Substitutions in a nanobody against a bacterial HicB-like antitoxin

The target was a bacterial protein containing a HicB-like antitoxin domain.

Target sequence: MKDKYIIDNLPKEYVLNEPLIVTVEHSSKDDFIACFYDVNIYGYGDTISEALDDLKELMIDQLEFLLKEKEQVILGLTPQKQLDVLCRHIRKRSVS

Starting nanobody, numbered sequentially along the chain: QVQLVESGGGLVQAGGSLRLSCAASGFTISKGQTYWYRQAPGKEREWVAAIVGPGGNTEYADSVKGRFTISRDNAKNTVYLQMNSLKPEDTAVYYCYVLYKGPYWGQGTQVTVSA

Predicted starting complex, target first:
Amino acid sequence: MKDKYIIDNLPKEYVLNEPLIVTVEHSSKDDFIACFYDVNIYGYGDTISEALDDLKELMIDQLEFLLKEKEQVILGLTPQKQLDVLCRHIRKRSVS
Amino acid sequence: QVQLVESGGGLVQAGGSLRLSCAASGFTISKGQTYWYRQAPGKEREWVAAIVGPGGNTEYADSVKGRFTISRDNAKNTVYLQMNSLKPEDTAVYYCYVLYKGPYWGQGTQVTVSA
């Protein structure tokens, strides 16, 4: 079973540029998988909310890793595409 | 507790083959998105290959396309990197990196390709 869900917030200092539509699937081994297919990031949980929260955490973990990696090396094709898509959706919260 | 252990490295002559393994414990490897990275002496780390998504789609860096094959054996909870037609420039420590409920790195396995 697949259903569409909207995430409209992210942890830490990060925000979404626009609400993001993701898919939640029911796994035969886990209850729920939240899928952001564009970047191949998948969150898992016993509830839909837990899966979505896990997905948000992993999106940020990978974004931070790739931004740091990019400072040191030229990324390969797959990591670069992943970073490009994540940056299109995510920014740091503006502070004053 | 998630752990990743690489194995299968060693010394091989140019033109030879090796198969690296990334064995997972504490989670099901097919739920993770697995990447192979390598770091040669005096050089920066570089991405080599990936196996991603529920279908296990594979992607490769240009420098290894046609020579390396990434695969997954769910029964053994292991991701493999089959490396054929090895060249001296493939000499590096090879790491598996898995994204599943956090990022995890293995300890690395040395591959040395002699002329």

All structures and binding effects described here were predicted by computation, and none was measured.

The first mutant had phenylalanine in place of Val52 and glutamate in place of Gly55, both in CDR2. Val52 had rested on target Asn40, while Gly55 had no lasting contact. Predicted binding grew much stronger, and this mutant became the template for further substitutions. Phe52 spanned target Asn40 and Thr78, and Glu55 grazed target Lys2. The ring probably covered more surface, though the acid's approach to a positive charge may also have helped.

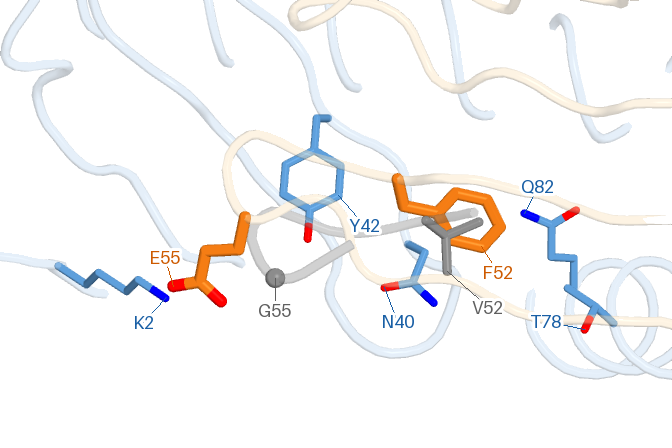
Phenylalanine in place of Val52 and glutamate in place of Gly55 near target Lys2, Asn40 and Thr78, with old side chains gray, new ones orange and target residues blue. The close-ups each come from a single predicted structure, whose polar contacts are dashed; the text follows the consensus of the predictions, so the two can differ.

Next came tyrosine in place of Pro54 in CDR2, with proline in place of Leu99 and aspartate in place of Tyr100 in CDR3. Pro54 had lain against target Ile33 and Tyr42, Leu99 against target Leu58 and Gln62, and Tyr100 had skimmed that leucine. The swap left a far weaker predicted binder. Tyr54 added a hydrogen bond to target Glu25, but Pro99 lost target Leu58. Proline may have distorted CDR3, and aspartate may have suited the acidic surroundings poorly.

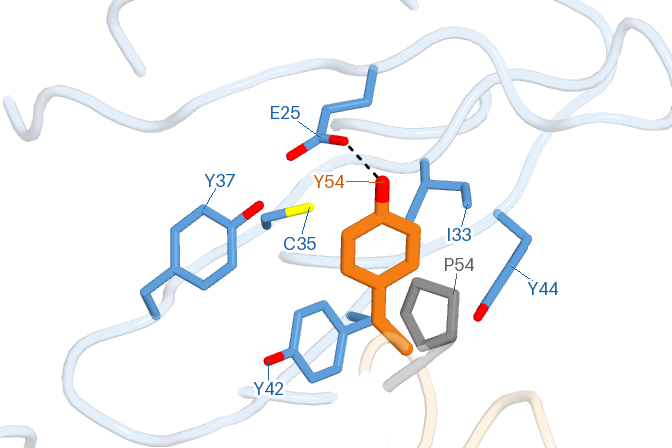
Tyrosine in place of Pro54, near target Glu25, Ile33 and Tyr42.

Another mutant combined phenylalanine in place of Pro54 with glycine in place of Tyr97 and isoleucine in place of Lys101. In CDR3, Tyr97 had hydrogen-bonded to target Gln62 and leaned on Phe65, while Lys101 had bonded to the target's Tyr44 backbone and paired with its Asp54. The combination seemed to hurt predicted binding badly. No reliable binding arrangement emerged, so the cause could not be traced to particular contacts.

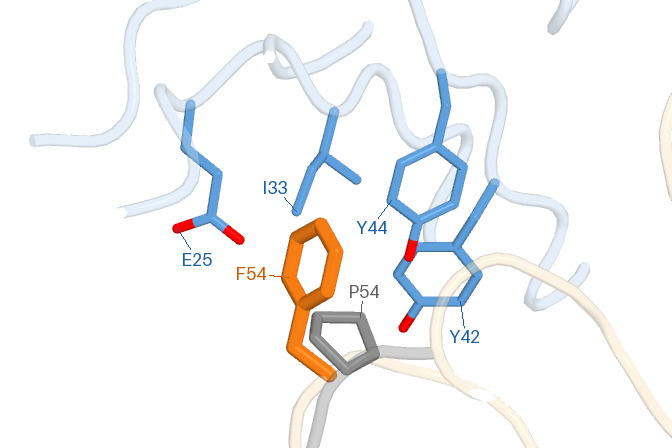
Phenylalanine in place of Pro54, overlaid on the template's pose near target Ile33, Tyr42 and Tyr44.

Leucine in place of Gly53 and proline in place of Tyr100 altered residues that had only brushed target Tyr42 and Leu58, respectively. Computed affinity was severely compromised. Leu53 reached target Tyr42 and Tyr44, but binder Lys31 lost its salt bridge to target Asp31. Removing a glycine and adding a proline both restrict the backbone, which may have strained the loops.

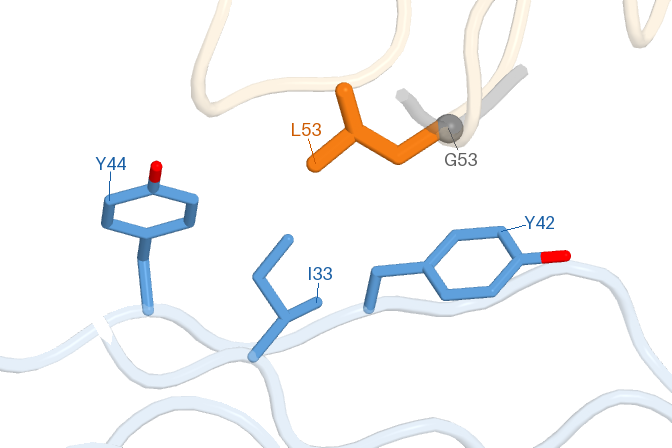
Leucine in place of Gly53, near target Ile33, Tyr42 and Tyr44.

Leucine was then modeled in place of both Lys31 and Phe52. Lys31, in CDR1, had paired with target Asp31 and lain along Tyr44, and Phe52 had covered target Asn40 and Thr78. This appeared to impair predicted binding greatly. Leu31 held on to target Tyr44 but could form no salt bridge, and Leu52 no longer reached target Thr78. Either loss could have been responsible.

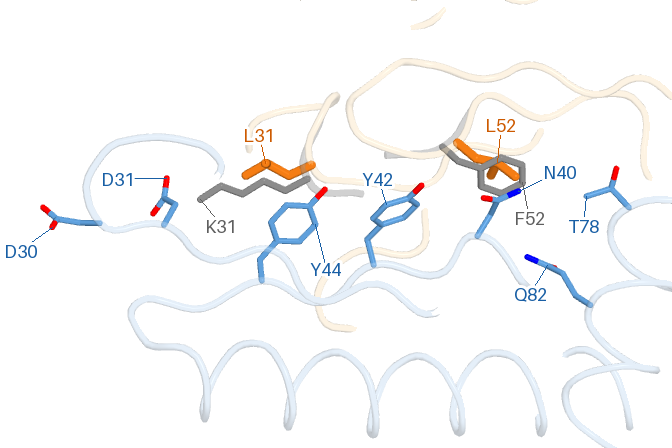
Leucine in place of both Lys31 and Phe52, near target Asp31, Asn40, Tyr44 and Thr78.

Methionine in place of Lys31 came with serine in place of Tyr35, a CDR1 residue that had hydrogen-bonded to target Gln62 and Gln82. Predicted binding was lower. Met31 kept target Tyr44 without engaging Asp31, and Ser35 made no stable contact. Serine was probably too short to span the gap, although the missing lysine may also have counted.

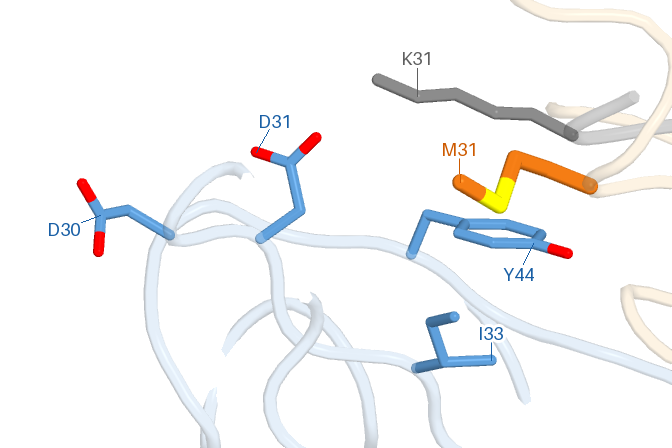
Methionine in place of Lys31, near target Asp31 and Tyr44.

Leucine in place of Tyr35 and isoleucine in place of Pro54 changed the partners of those target glutamines and of target Ile33 and Tyr42. Computed binding strength shrank sharply. The nanobody could not be placed with confidence, so leucine's lack of a hydrogen-bonding group was only a possible explanation.

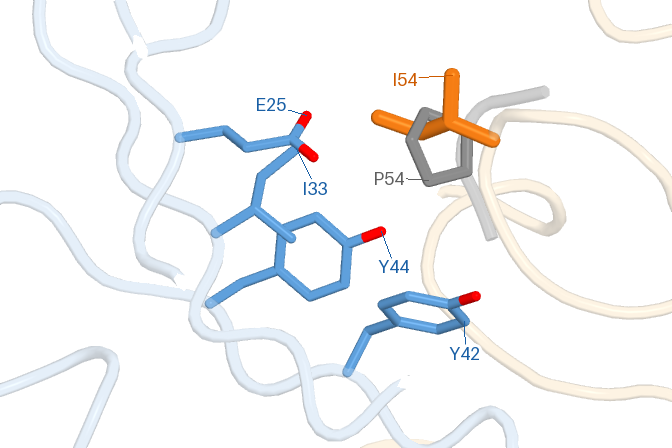
Isoleucine in place of Pro54, near target Ile33 and Tyr42.

Arginine in place of Pro54 and glutamate in place of Leu99 brought charges to positions that had touched target Ile33 and Tyr42, and target Leu58 and Gln62. These left the nanobody a much weaker binder in the prediction. Again there was no trustworthy complex to inspect, but burying charges against largely hydrophobic partners would plausibly be costly.

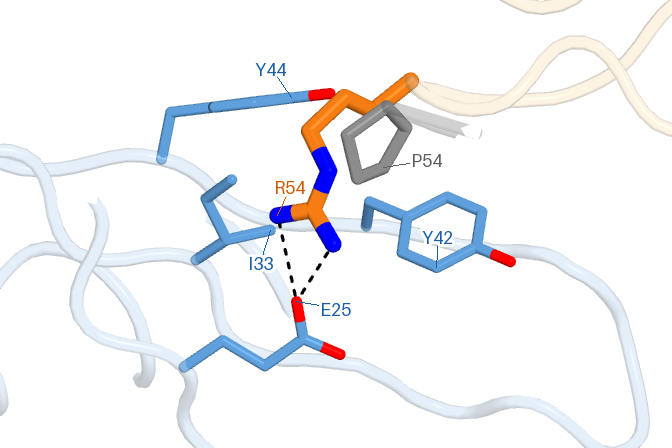
Arginine in place of Pro54, near target Glu25, Ile33 and Tyr42.

The next mutant had valine in place of Ile29, phenylalanine in place of Tyr100 and glutamine in place of Pro103. Ile29 had no regular partner, Tyr100 had skimmed target Leu58, and Pro103 had rested on target Asp61. The set seemed to help predicted binding and became the template. Val29 stayed out of contact, Phe100 settled on target Tyr44, and Gln103 added a hydrogen bond to the target's Asp61 backbone. The CDR3 substitutions were the likelier contributors, though neither was tested alone.

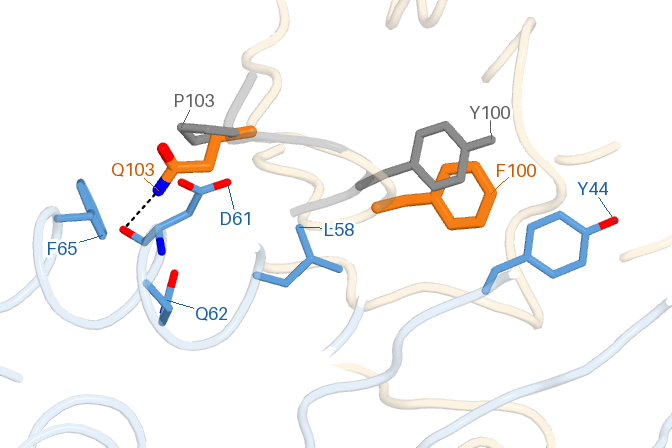
Glutamine in place of Pro103 and phenylalanine in place of Tyr100, near target Tyr44, Leu58 and Asp61.

Into this template went glutamine in place of Glu55, phenylalanine in place of Tyr97 and valine in place of Lys101. Glu55 had by now formed a salt bridge with target Lys2, Tyr97 had engaged target Gln62 and Phe65, and Lys101 had held target Tyr44. Modeled affinity was heavily compromised. Gln55 lost the salt bridge, Phe97 retained only target Phe65, and Val101 made just glancing contacts. Stripping these charges and the tyrosine hydroxyl together probably removed too much polar pairing.

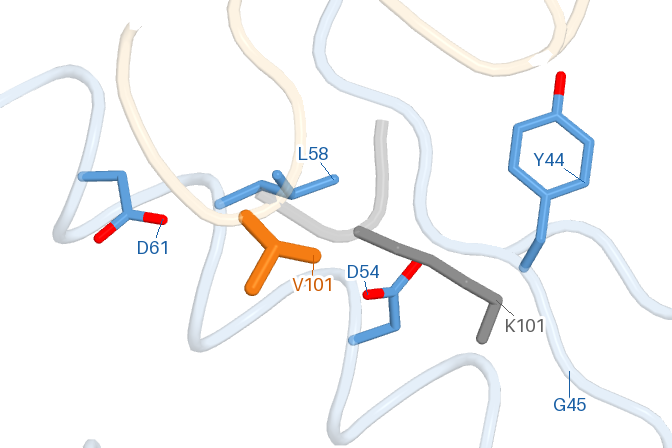
Valine in place of Lys101, near target Tyr44, Asp54, Leu58 and Asp61.

Proline in place of Gly53, arginine in place of Glu59 and valine in place of Tyr97 followed. The old residues had respectively grazed target Tyr42, touched target Thr78, and engaged target Gln62 and Phe65. The substitutions appeared to impair computed binding severely. The mutant's position on the target was too uncertain for contacts to explain why.

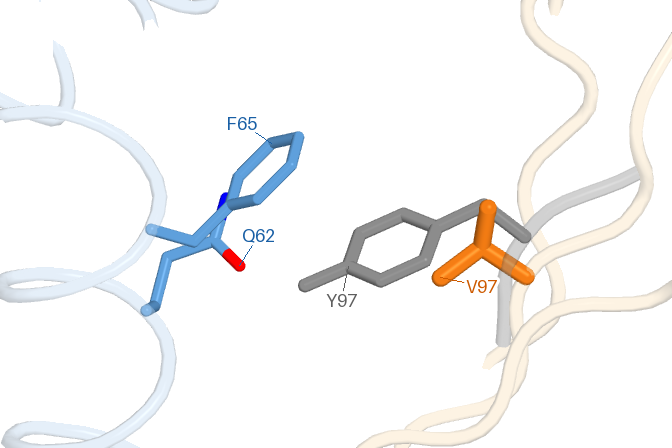
Valine in place of Tyr97, near target Gln62 and Phe65.

Tyrosine went in place of both Phe100 and Lys101, which had each lain against target Tyr44, the lysine also bonding to its backbone. Expected binding was lower. The tyrosines preserved these interactions, and Tyr101 also touched target Asp54, so the contacts did not explain the decline. Losing a positive charge beside an acidic stretch of the target was one possibility.

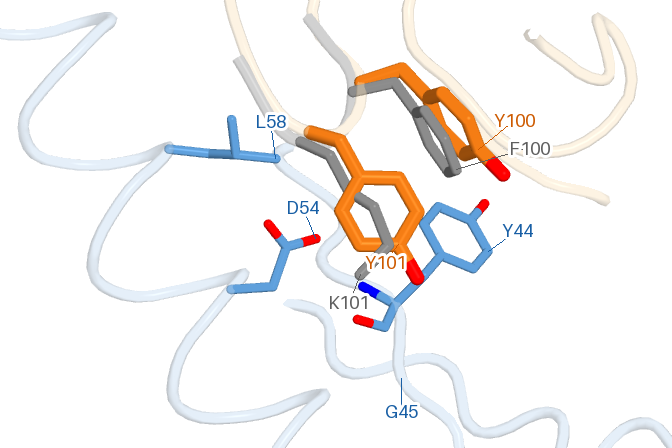
Tyrosine in place of both Lys101 and Phe100, near target Tyr44, Asp54 and Leu58.

Asparagine in place of Tyr97 was paired with leucine in place of Gly102. The tyrosine had bridged target Gln62 and Phe65, while the glycine had lightly touched target Leu58 and Asp61. Predicted binding strength shrank greatly. Asn97 held neither partner, Leu102 gained nothing, and binder Gln103 let go of target Asp61. A short amide probably could not stand in for the ring against this target helix.

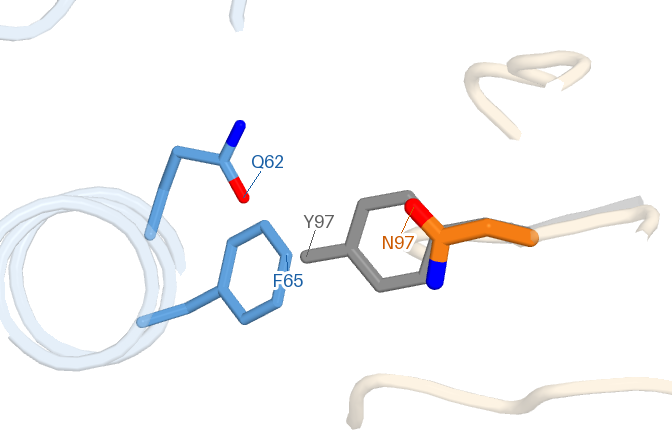
Asparagine in place of Tyr97, near target Gln62 and Phe65.

In CDR1, proline in place of Thr28 accompanied serine in place of Gln33. Thr28 had no persistent contact, whereas Gln33 had sat against target Ile41 and Tyr42 and bonded to the latter's backbone. The swap made a stronger predicted binder, which became the template. Ser33 only brushed the target and Pro28 stayed clear, but new contacts linked the Lys31 backbone to target Tyr44, Pro54 to target Ile33, and Glu55 to target Tyr37. A smaller side chain or a stiffer loop may have let these neighbors settle better.

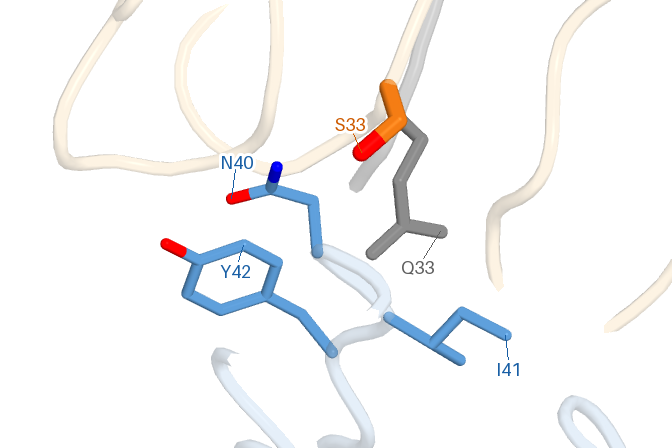
Serine in place of Gln33, near target Asn40, Ile41 and Tyr42.

Then came proline in place of Ser33, valine in place of Asn57 and leucine in place of Tyr97. Ser33 had brushed target Asn40 and Tyr42, Asn57 in CDR2 had hydrogen-bonded to target Asn40, and Tyr97 had held target Gln62 and Phe65. These seemed to hurt modeled binding badly. Val57 and Leu97 lost the hydrogen bonds, and the salt bridges from binder Lys31 and Glu55 disappeared. The nonpolar replacements probably left polar partners unsatisfied, and proline may have displaced CDR1.

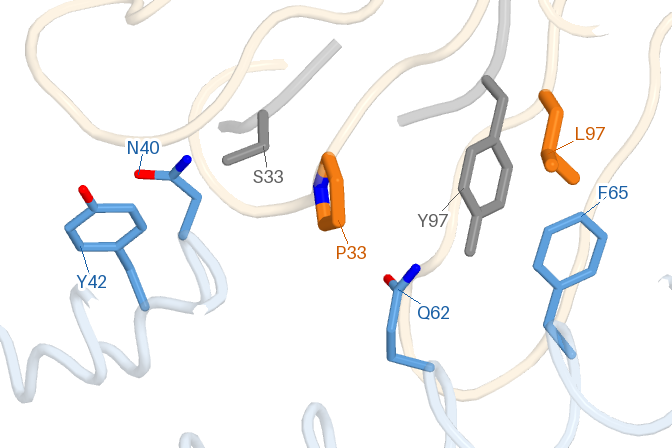
Leucine in place of Tyr97 and proline in place of Ser33, near target Asn40, Tyr42, Gln62 and Phe65.

Tyrosine in place of Lys31 and leucine in place of Phe100 changed residues that had both touched target Tyr44, the lysine also pairing with target Asp31. Predicted affinity was roughly conserved, and the template was kept. Tyr31 hydrogen-bonded to target Ser27 and Asp31, and Leu100 stayed on target Tyr44, but binder Glu55 and Asn57 lost their bonds to target Tyr37 and Asn40. Gains and losses apparently balanced.

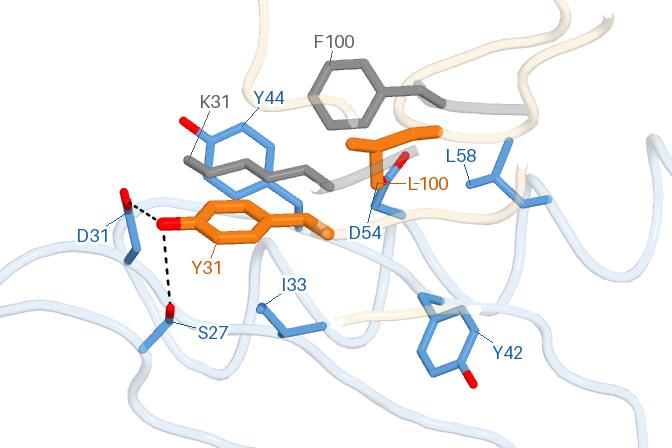
Tyrosine in place of Lys31 and leucine in place of Phe100, near target Ser27, Asp31 and Tyr44.

The best design therefore carried Pro28, Val29, Ser33, Phe52, Glu55, Phe100 and Gln103. It had a confidently modeled interface and was predicted to bind far better than the starting nanobody.

Final sequence: QVQLVESGGGLVQAGGSLRLSCAASGFPVSKGSTYWYRQAPGKEREWVAAIFGPEGNTEYADSVKGRFTISRDNAKNTVYLQMNSLKPEDTAVYYCYVLFKGQYWGQGTQVTVSA

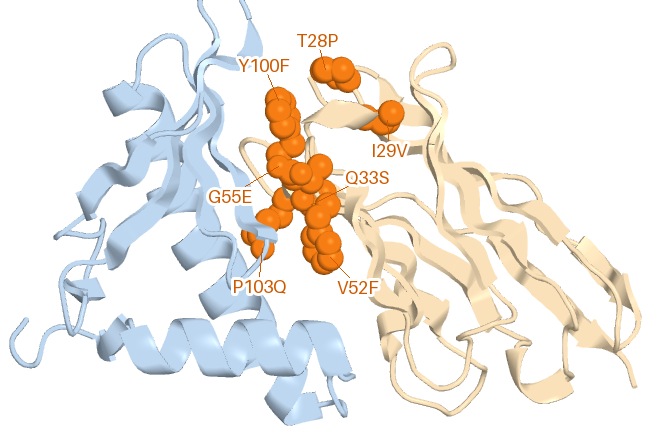
The whole final complex, with the target pale blue, the binder pale orange and side chains that differ from the start as orange spheres.

Against the target's helices, the predictions favored binder residues combining bulk with hydrogen bonding: Tyr97 on target Gln62 and Phe65, Tyr35 reaching target Gln82, and Gln103 on target Asp61. Hydrophobic Leu99 covered target Ile41 and Leu58. The framework, which was never varied, added binder Tyr37 and Trp105 on target Phe65, Trp47 around target Thr78, and Arg45 paired with target Glu69.

Toward the target's strands, they favored an aromatic ring at binder position 52, compact residues at 33, 53 and 54, and a hydrophobic side chain at 100 against target Tyr44. Around these they preferred an acid at 55 for target Lys2, a hydrogen-bonding residue at 57 for target Asn40, a side chain at 31 able to bond with target Asp31, and lysine at 101. They disfavored mutants that replaced Tyr97 or Tyr35, enlarged Gly53 or Pro54, or put proline or a charge at 99. Because every mutant combined substitutions, each of these single-position preferences remained an inference.